# A nanobody on a greasy, tryptophan-rich patch: mutation by mutation

The surface this binder covers has two characters. Its middle is greasy: the edge of a strand runs beside a helix that shows tyrosine, isoleucine and two neighbouring tryptophans. Around that lie charged groups, with an acidic spot at the turn before the strand and a cluster of arginines on a later helix. The target is DNA polymerase III subunit beta from an unclassified Bacteroidota bacterium, and the binder is a nanobody, a single antibody domain that grips with its loops.

Structures and outcomes here are all computed; nobody has measured binding.

Target: MREDLDDIVECLRGHEHVEAAWLFGSLAQGRERPGSDLDVAVLGERPLSATDKKQLIERLARVSGRPVDLIDLQATRGPIVGRVLQDGTLLFCDDTVLYAELIKRWWFDQADWLPYRRRILKDRRERWMRS

Starting binder: QVQLVESGGGSVQAGGSLRLSCAASGRTIGTYTMAWFRQAPGKERENVAVIFQFDILTYYAESVKGRFTISRDNAKNTVYLQMNSLKPEDTAVYYCAAGKRFPLYPDDEEEYDYWGQGTQVTVSS

Predicted starting complex, target first:
């Protein structure tokens, strides 16, 4: 994993439109099997083009020897974002402003999904955001 | 697997300053969300400040905003709380905390997995 991880990071960091990346899924949890997917999430200033995604998937598959599931966090909303942020492993982050904006977006999105705790979350989030 | 040790507490006159330190061992803390909490006698423990992984964000309780600063030194594996313009109301035991998961509710103590033993801060009038 450590040697493969270095190669994965080099592949992702070498792409000029990727400013941050995460491992998630079984590899991030240390529960991988020989056939396990490489689950990677990336973040850049703009959504990746279809060509960029294809090239990254192909290169990552070559480097890791695994099927690749690539998530573009700039283009993605919903529960998967929380799984990446909370349970994934941050590989690198070269633009902390982008990362902070993703976190803020994710926190705002959570208020809509937790009606049982919505009022409490709103009060805490509003105090937090004003600080 | 992470051990946190606070230091730098003590007694100070109102208007004074103190700097608390939280030294971590076991693992590097750069990938953790770190927080300071405090508990005054007879009160519930409350969040004071939070610093997120890679220092991307900081958070302060309203009662300390503008007076306290949280920071991290990854080379020393240490988190600091610089406390300026101290008031008697700041008297409490201060605890350092670390969370493995990125928190949904950063001011909720249940989000944090590792806790120090605490250091006493006393501010006299």
């Amino acid at each position: 994993m450590r040697e493969d991880l270095d190669d994965i990071v080099e592949c992702l960091r070498g792409h000029e439109h990727v400013e941050a990346a995460w491992l998630f899924g079984s590899l991030a949890q240390g529960r991988e099997r020989p056939g396990s997917d490489l689950d990677v999430a990336v973040l850049g200033e703009r959504p990746l083009s279809a060509t960029d995604k294809k090239q990254l998937i192909e290169r990552l598959a070559r480097v890791s020897g695994r099927p690749v599931d690539l998530i573009d966090l700039q283009a993605t909303r919903g529960p998967i974002v929380g799984r990446v942020l909370q349970d994934g492993t941050l590989l690198f982050c070269d633009d902390t402003v982008l990362y902070a904006e993703l976190i803020k977006r994710w926190w705002f999105d959570q208020a809509d999904w937790l009606p049982y705790r919505r009022r409490i979350l709103k009060d805490r989030r509003e105090r937090w955001m004003r600080s | 697997q992470v051990q946190l040790v606070e230091s730098g507490g003590g007694s100070v006159q109102a208007g004074g300053s103190l700097r608390l330190s939280c030294a971590a061992s076991g693992r590097t803390i750069g990938t953790y969300t770190m927080a300071w909490f405090r508990q005054a006698p007879g009160k519930e423990r409350e969040n004071v400040a939070v610093i997120f992984q890679f220092d991307i964000l900081t958070y302060y309780a309203e009662s300390v905003k503008g007076r306290f600063t949280i920071s991290r030194d990854n080379a020393k594996n240490t988190v600091y709380l610089q406390m300026n313009s101290l008031k008697p109301e700041d008297t409490a035991v201060y605890y350092c905390a670390a969370g493995k998961r990125f928190p949904l509710y950063p001011d909720d103590e249940e989000e944090y997995d590792y806790w120090g033993q605490g250091t006493q801060v006393t501010v006299s009038s």

Residue numbers simply count along each chain, not by an antibody scheme.

In the starting model, the binder's second loop lays Phe52, Phe54, Ile56 and Leu57 over target residues Leu90, Thr96, Tyr99, Ala100, Ile103 and Trp107. The third loop does more varied work. Binder Arg101 pairs with target Gln86 and Asp87, Phe102 sits against Ile103, Trp106 and Trp107, and Leu104 rests on Trp106 and Gln110. Further out, Tyr105 touches Leu121 and Asp108 forms a salt bridge with Arg124.

Each trial is compared with the reference, the best design so far. A mutation is carried forward only if it is predicted to improve on that reference.

## Trial 1: threonine 31 to valine

Thr31 is in the binder's first loop and has no steady contact with the target. The mutation trades a small polar side chain for a greasy one of similar size.

In the model, the binder carrying valine 31 underperforms the reference in predicted binding. The starting design remains the reference. Val31 is not placed reliably, so the contacts offer no explanation.

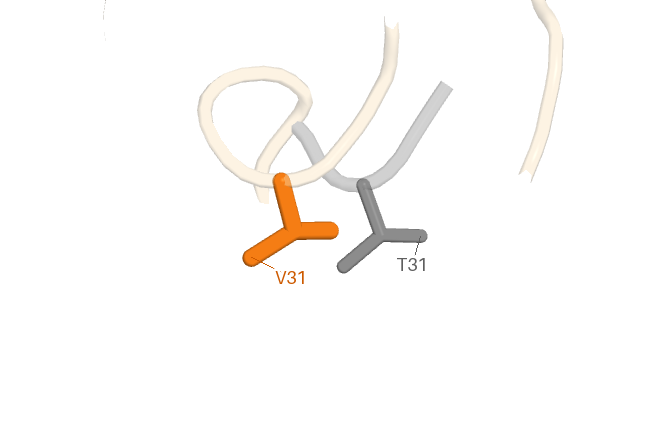
Close-up of threonine 31 to valine, with the old side chain in gray and the new one in orange; no target residue, which would be blue, is close enough to be drawn. Here and below, any dashes link polar atoms that lie close in one sampled model; the text goes by what most predictions agree on, which may be fewer bonds.

## Trial 2: tyrosine 105 to aspartate

Tyr105, in the third loop, rests on target Leu121. Aspartate replaces its large aromatic ring with a short, negatively charged group.

The mutation leaves the binder's predicted hold on the target as it was, and the reference does not change. Asp105 has no steady contact, and the binder shifts. Arg101 loses its salt bridge to target Asp87, while Phe54 gains Thr96 and Tyr99. Those gains may offset the losses, which would make the tyrosine's single greasy contact dispensable here.

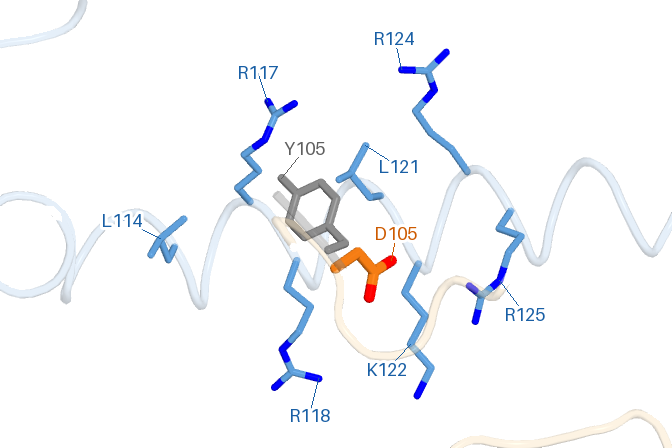
Close-up of tyrosine 105 to aspartate, near target residues Leu121, Arg117, Arg118 and Arg124.

## Trial 3: tyrosine 105 to asparagine, proline 106 to valine

Two neighbours in the third loop change together. Tyr105 touches target Leu121, and Pro106 lies against Trp107 and Trp128. Asparagine is smaller and polar; valine stays greasy.

Predicted affinity against the reference: lower. Neither mutation is kept. The model cannot settle either new side chain, so it is unclear which contacts survive, and the pair cannot be separated.

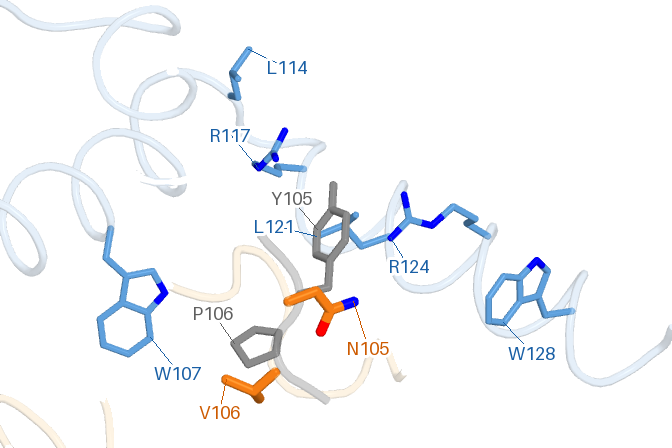
Close-up of tyrosine 105 to asparagine and proline 106 to valine, with target residues Trp107, Leu121 and Trp128 among those drawn.

## Trial 4: threonine 31 to valine, phenylalanine 54 to leucine, isoleucine 56 to valine, lysine 100 to glutamine

Phe54 packs on target Leu90, and Ile56 on Thr96, Tyr99 and Ile103. Thr31 and Lys100 touch nothing steadily.

In silico, this set should raise affinity for the target, and all four mutations enter the reference. Leu54 now reaches Tyr99 as well as Leu90, and Val56 keeps Thr96 and Tyr99 while exchanging Ile103 for Ala100. The binder also shifts, bringing Phe102 onto Leu85 but off Trp107. Slimmer greasy side chains may suit this helix face, though no single mutation can claim the gain.

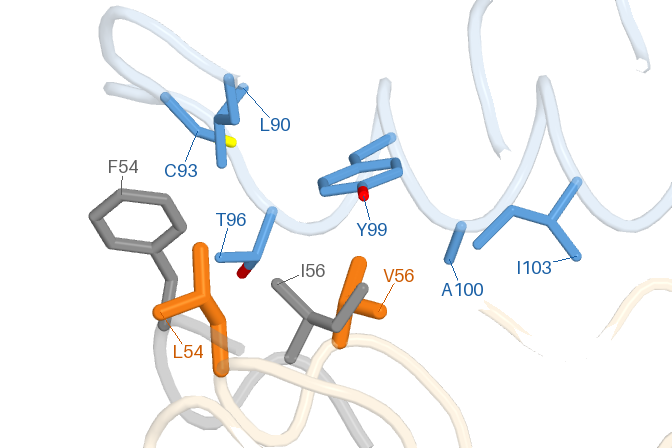
Close-up of isoleucine 56 to valine and phenylalanine 54 to leucine, with target residues Leu90, Thr96, Tyr99 and Ile103 among those drawn.

## Trial 5: leucine 54 to phenylalanine, arginine 101 to lysine

Leu54 packs on target Leu90 and Tyr99. Arg101 hydrogen-bonds to Gln86 and forms a salt bridge with Asp87. The first mutation restores an aromatic ring; the second keeps the positive charge on a different side chain.

The double mutant underperforms the reference in predicted binding, and neither mutation is kept. Phe54 holds Leu90 but loses Tyr99. Lys101 keeps the salt bridge but not the hydrogen bond to Gln86. Charge alone may not replace everything arginine does here, but the two effects are tangled together.

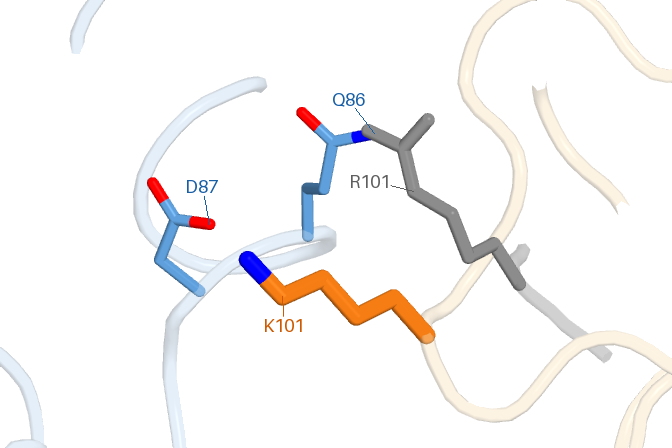
Close-up of arginine 101 to lysine, beside target residues Gln86 and Asp87.

## Trial 6: leucine 57 to tyrosine, arginine 101 to glutamate, leucine 104 to alanine, tyrosine 105 to valine

Leu57 packs on target Ala100, Ile103, Lys104 and Trp107. Arg101 pairs with Gln86 and Asp87, Leu104 covers Gly82, Gln86 and Trp106, and Tyr105 now leans on Trp113.

This set leaves the predicted hold on the target much looser, so the reference stays put. None of the four new side chains is placed with confidence. One likely contributor is glutamate 101, whose negative charge would face the target's own negative Asp87.

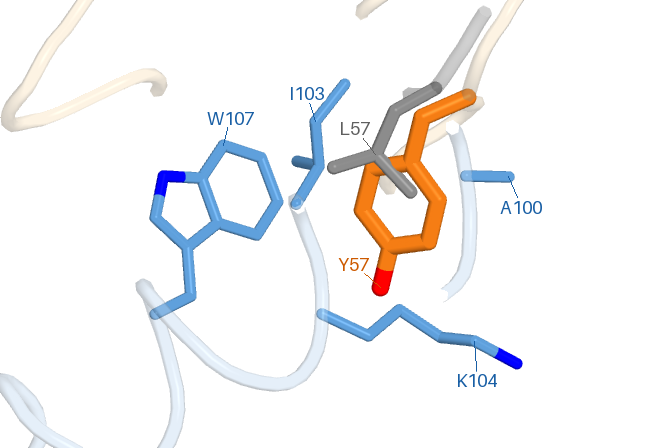
Close-up of leucine 57 to tyrosine, with target residues Ala100, Ile103, Lys104 and Trp107.

## Trial 7: valine 56 to arginine, leucine 104 to phenylalanine, tyrosine 105 to arginine, aspartate 107 to glutamate

Val56 packs on target Thr96, Tyr99 and Ala100. Leu104 covers Gly82, Gln86 and Trp106, Tyr105 touches Trp113, and Asp107 forms a salt bridge with Arg118.

Predicted affinity against the reference: far lower. All four mutations are dropped, and again none of the new side chains has a dependable position. Arginine 56 would bring a long, charged group to a mostly greasy site, a plausible part of the problem but not an isolated one.

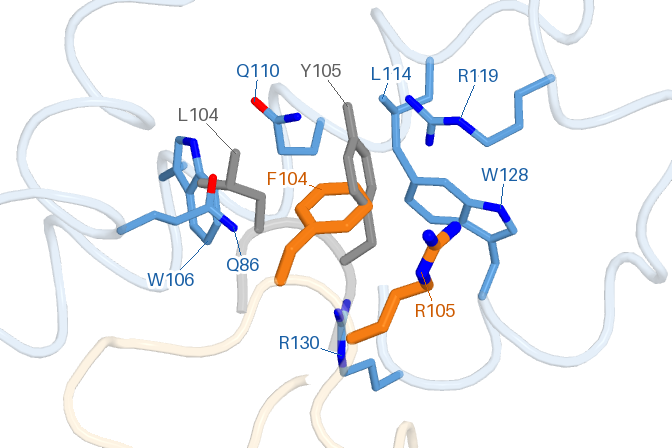
Close-up of leucine 104 to phenylalanine and tyrosine 105 to arginine, with target residues Gln86, Trp106, Gln110 and Trp128 among those drawn.

## Trial 8: phenylalanine 52 to isoleucine, tyrosine 59 to tryptophan

Phe52 packs on target Trp107. Tyr59, at the edge of the second loop, has no steady contact in the current reference.

In silico, the pair should not alter affinity for the target, and the reference is unchanged. Ile52 still packs on Trp107, and Trp59 still touches nothing steadily. Phe102 gains Trp106 and Trp107 while Leu104 lets go of Gly82 and Gln86. At position 52, a greasy side chain without a ring seems able to cover the tryptophan.

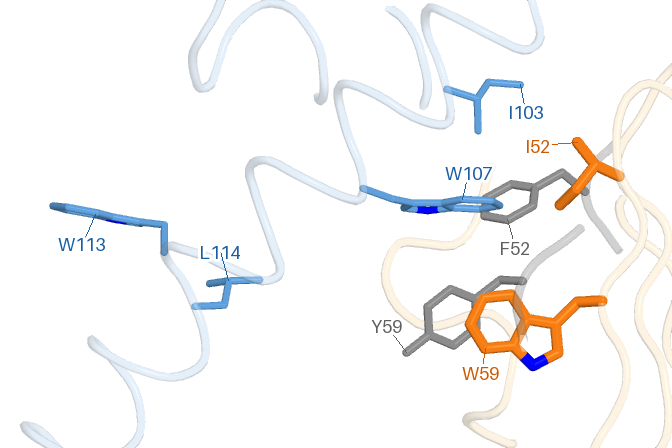
Close-up of phenylalanine 52 to isoleucine and tyrosine 59 to tryptophan, near target residues Ile103, Trp107, Trp113 and Leu114.

## Trial 9: valine 56 to alanine, leucine 104 to phenylalanine

Val56 packs on target Thr96, Tyr99 and Ala100; Leu104 covers Gly82, Gln86 and Trp106. One side chain shrinks, and the other gains a ring.

The double mutant matches the reference in predicted binding, and the reference stays as it is. Ala56 keeps only Ala100, as its smaller size would suggest, while Phe104 holds all three of leucine's contacts. A new salt bridge between binder Asp108 and target Arg118 may help balance the loss.

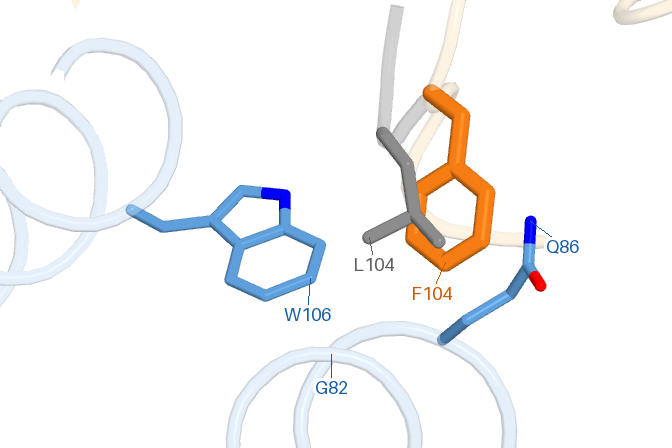
Close-up of leucine 104 to phenylalanine, against target residues Gly82, Gln86 and Trp106.

## Trial 10: leucine 54 to valine, leucine 104 to threonine

Leu54 packs on target Leu90 and Tyr99, and Leu104 on Gly82, Gln86 and Trp106. Both replacements are smaller, and threonine is also polar.

The pair leaves the predicted hold on the target looser, and neither mutation is kept. Val54 trades Leu90 for Ile103, while Thr104 has no steady contact. The binder shifts, and Arg101 gives up its salt bridge to Asp87 for hydrogen bonds to the backbone of Leu85 and Gly88. Threonine may simply be too short to replace leucine's cover, though the mutations were not tested apart.

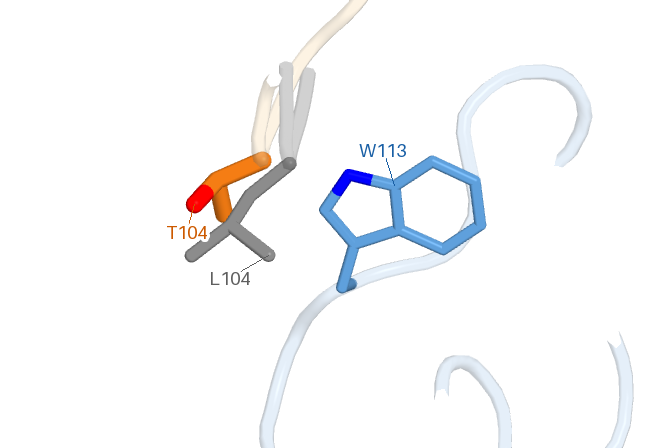
Close-up of leucine 104 to threonine, with the old binder laid onto the new pose and target residue Trp113 drawn.

## Trial 11: arginine 27 to glutamine, leucine 104 to lysine

Arg27, in the first loop, has no steady contact. Leu104 again starts on target Gly82, Gln86 and Trp106. Here it gives way to a long side chain with a positive charge at its end.

Predicted affinity against the reference: higher. Both mutations are carried forward. Lys104 packs on Trp106 and Gln110, and its backbone hydrogen-bonds to Trp107. Phe102 now reaches both tryptophans. Lysine's long carbon chain can still cover a greasy surface, a likely reason the swap is tolerated; Gln27 touches nothing, but its share is not isolated.

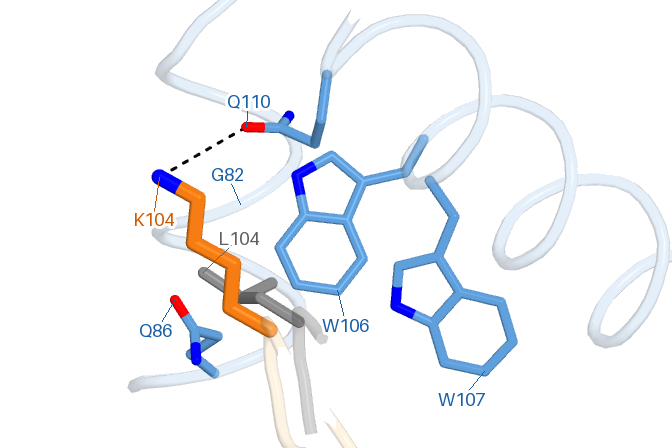
Close-up of leucine 104 to lysine, with target residues Gln86, Trp106, Trp107 and Gln110 among those drawn.

## Trial 12: leucine 57 to serine

Leu57 packs on target Ala100, Ile103, Lys104 and Trp107. Serine is much smaller and polar.

In silico, this single mutation should raise affinity for the target, and serine 57 joins the reference. Ser57 itself keeps only Trp107. The binder shifts, though: Val31 now packs on Leu90, and Phe102 packs on Leu85 and pairs with it backbone to backbone. The smaller side chain may leave room for this new arrangement, which also costs Arg101 its salt bridge to Asp87.

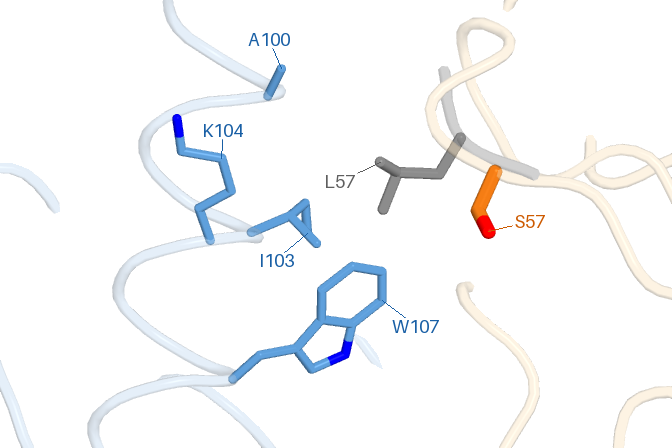
Close-up of leucine 57 to serine, with target residues Ala100, Ile103, Lys104 and Trp107.

## Trial 13: leucine 54 to isoleucine, serine 57 to phenylalanine, phenylalanine 102 to leucine, aspartate 107 to glutamate

Leu54 packs on target Cys93, Thr96 and Tyr99, and Ser57 on Trp107. Phe102 covers Leu85, Ile103, Trp106 and Trp107, while Asp107 forms a salt bridge with Arg125.

The quadruple mutant falls far short of the reference in predicted binding, and nothing is carried forward. Ile54 keeps its contacts and Phe57 gains several, but Leu102 loses both tryptophans and Glu107 loses its salt bridge. Losing the aromatic ring at 102 is a plausible cause, but only one among four changes.

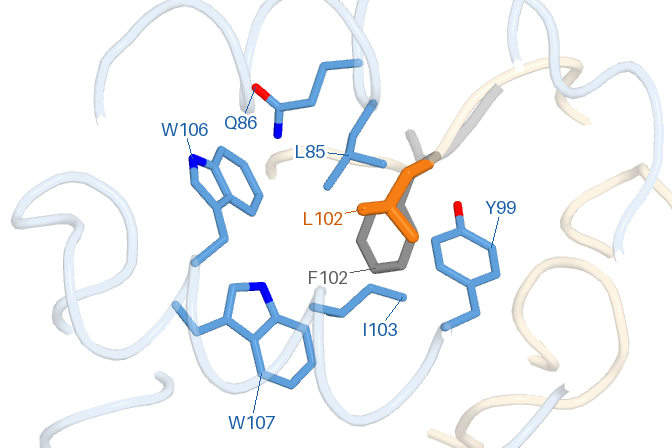
Close-up of phenylalanine 102 to leucine, with target residues Leu85, Ile103, Trp106 and Trp107 among those drawn.

## Trial 14: proline 103 to isoleucine

Pro103 sits between Phe102 and Lys104 in the third loop and makes only marginal contact with target Gln86. Isoleucine is greasy too, but bulkier.

This one change leaves the predicted hold on the target far looser, so proline stays. Ile103 has no reliable position in the model. So slight a contact does not explain so large a drop.

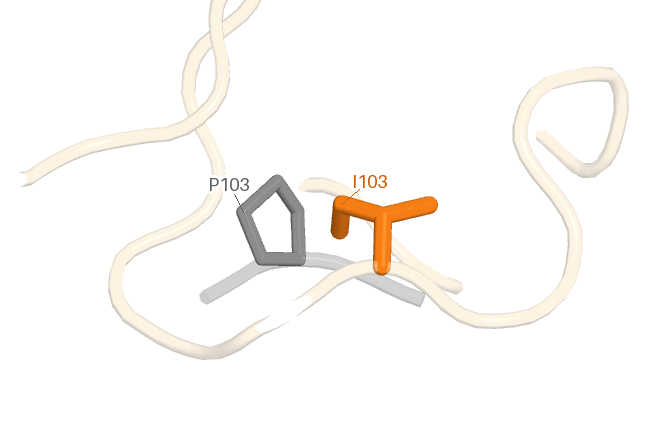
Close-up of proline 103 to isoleucine; no target residue is close enough to be drawn.

## Trial 15: valine 31 to aspartate

Val31, now in contact, packs on target Leu90. Aspartate brings a negative charge to that spot.

Predicted affinity against the reference: far lower. Valine 31 is retained. Asp31 finds no steady contact, and the binder shifts. A charged group is a poor match for leucine, the likely reason here.

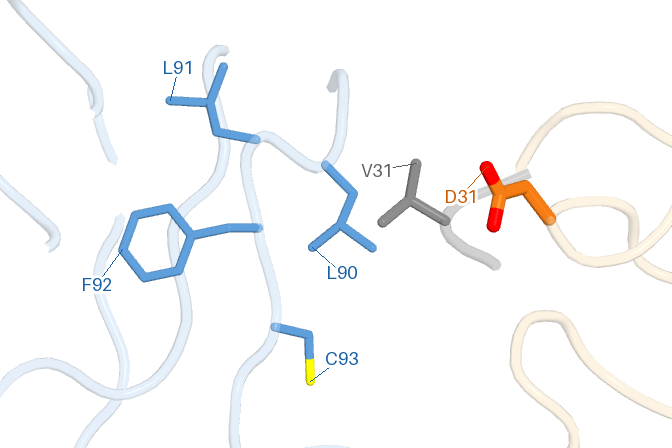
Close-up of valine 31 to aspartate, near target residues Leu90, Leu91, Phe92 and Cys93.

## Trial 16: glycine 99 to threonine, aspartate 108 to serine

These residues lie towards opposite ends of the third loop, and neither has a steady contact with the target. Threonine adds a side chain where there was none; serine removes a negative charge.

In silico, the pair should raise affinity for the target, and both mutations enter the reference. Neither new residue touches the target steadily, so any benefit is indirect. As the binder shifts, Gln100 pairs with Leu90 backbone to backbone, and its side chain also bonds to that residue's backbone. Gln53 gains Tyr99, and Lys104 loses a salt bridge to Asp87.

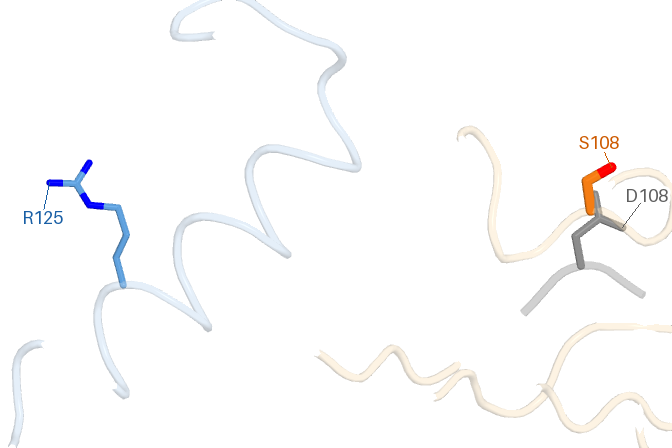
Close-up of aspartate 108 to serine, near target residue Arg125.

## Trial 17: phenylalanine 52 to glycine, tyrosine 105 to phenylalanine

Neither Phe52 nor Tyr105 has a steady contact in the current reference. Glycine removes a whole side chain; phenylalanine keeps the ring but loses the polar hydroxyl.

The double mutant underperforms the reference in predicted binding, so neither mutation is kept. Phe105 packs on target Arg124, Gly52 only grazes Trp128, and Lys104 regains its salt bridge to Asp87. These gains do not explain the decline.

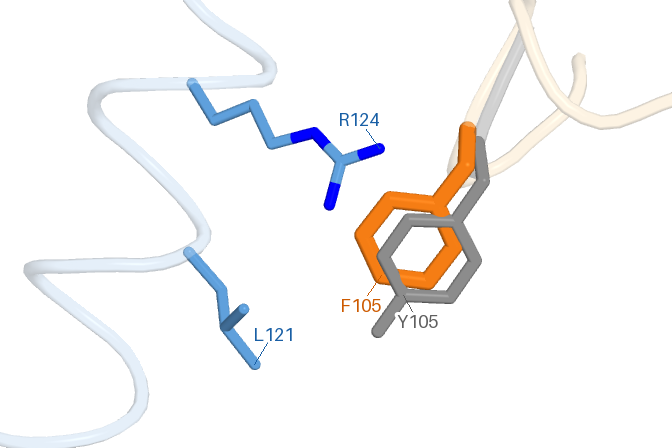
Close-up of tyrosine 105 to phenylalanine, with the old binder laid onto the new pose and target residues Leu121 and Arg124 drawn.

## The final design

The best design overall is the one reached in trial 16. It carries valine 31, leucine 54, valine 56, serine 57, glutamine 27, glutamine 100, lysine 104, threonine 99 and serine 108, and is predicted to bind far better than the start.

Final binder: QVQLVESGGGSVQAGGSLRLSCAASGQTIGVYTMAWFRQAPGKERENVAVIFQLDVSTYYAESVKGRFTISRDNAKNTVYLQMNSLKPEDTAVYYCAATQRFPKYPDSEEEYDYWGQGTQVTVSS

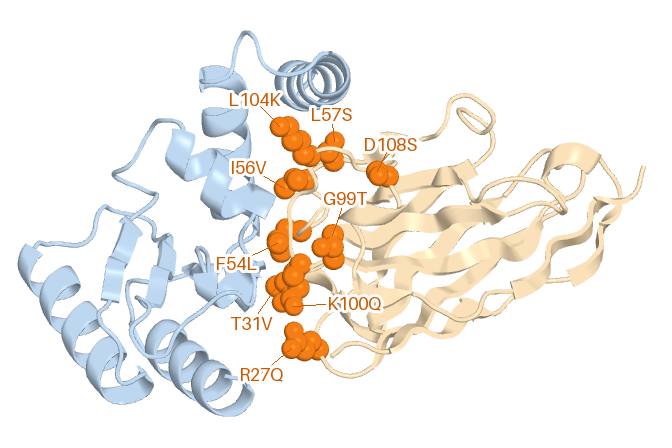
The whole final complex, with the target in pale blue, the binder in pale orange and the side chains that differ from the start as orange spheres.

## What this target wants from a binder

The predictions favor a compact greasy contact beside well-paired loop backbone. Phe102 is the centrepiece: it packs on target Leu85, Ile103, Trp106 and Trp107 and pairs with Leu85 through its backbone. An aromatic ring looks right there, although leucine was tried only alongside other changes. Next to it, proline 103 is worth keeping, since isoleucine alone was predicted to be far worse.

Around Leu90 and Tyr99, modest greasy side chains suit best. Valine 31 works in the later pose, where aspartate alone is predicted to do great harm, yet valine did not help the starting design by itself. Leucine 54 sits in every improved design, while its phenylalanine, valine and isoleucine replacements all came in losing combinations. At 56, valine or alanine seems acceptable and arginine doubtful.

Bigger is not better at 57: serine alone improved the prediction, and the bulky tyrosine and phenylalanine appeared only in sets that fared far worse. Glutamine 100 earns its place in the final model through its bonds to Leu90.

Near Gln86 and Asp87, a positive charge at 101 is the sensible choice, with arginine retained throughout and glutamate best avoided. Position 104 favors lysine; phenylalanine once held level, while alanine and threonine appeared only in weaker sets. Position 105 gives no clear rule, since aspartate alone made no difference.

The broader lesson is to recheck contacts after every shift: a residue that is idle in one pose can matter in the next.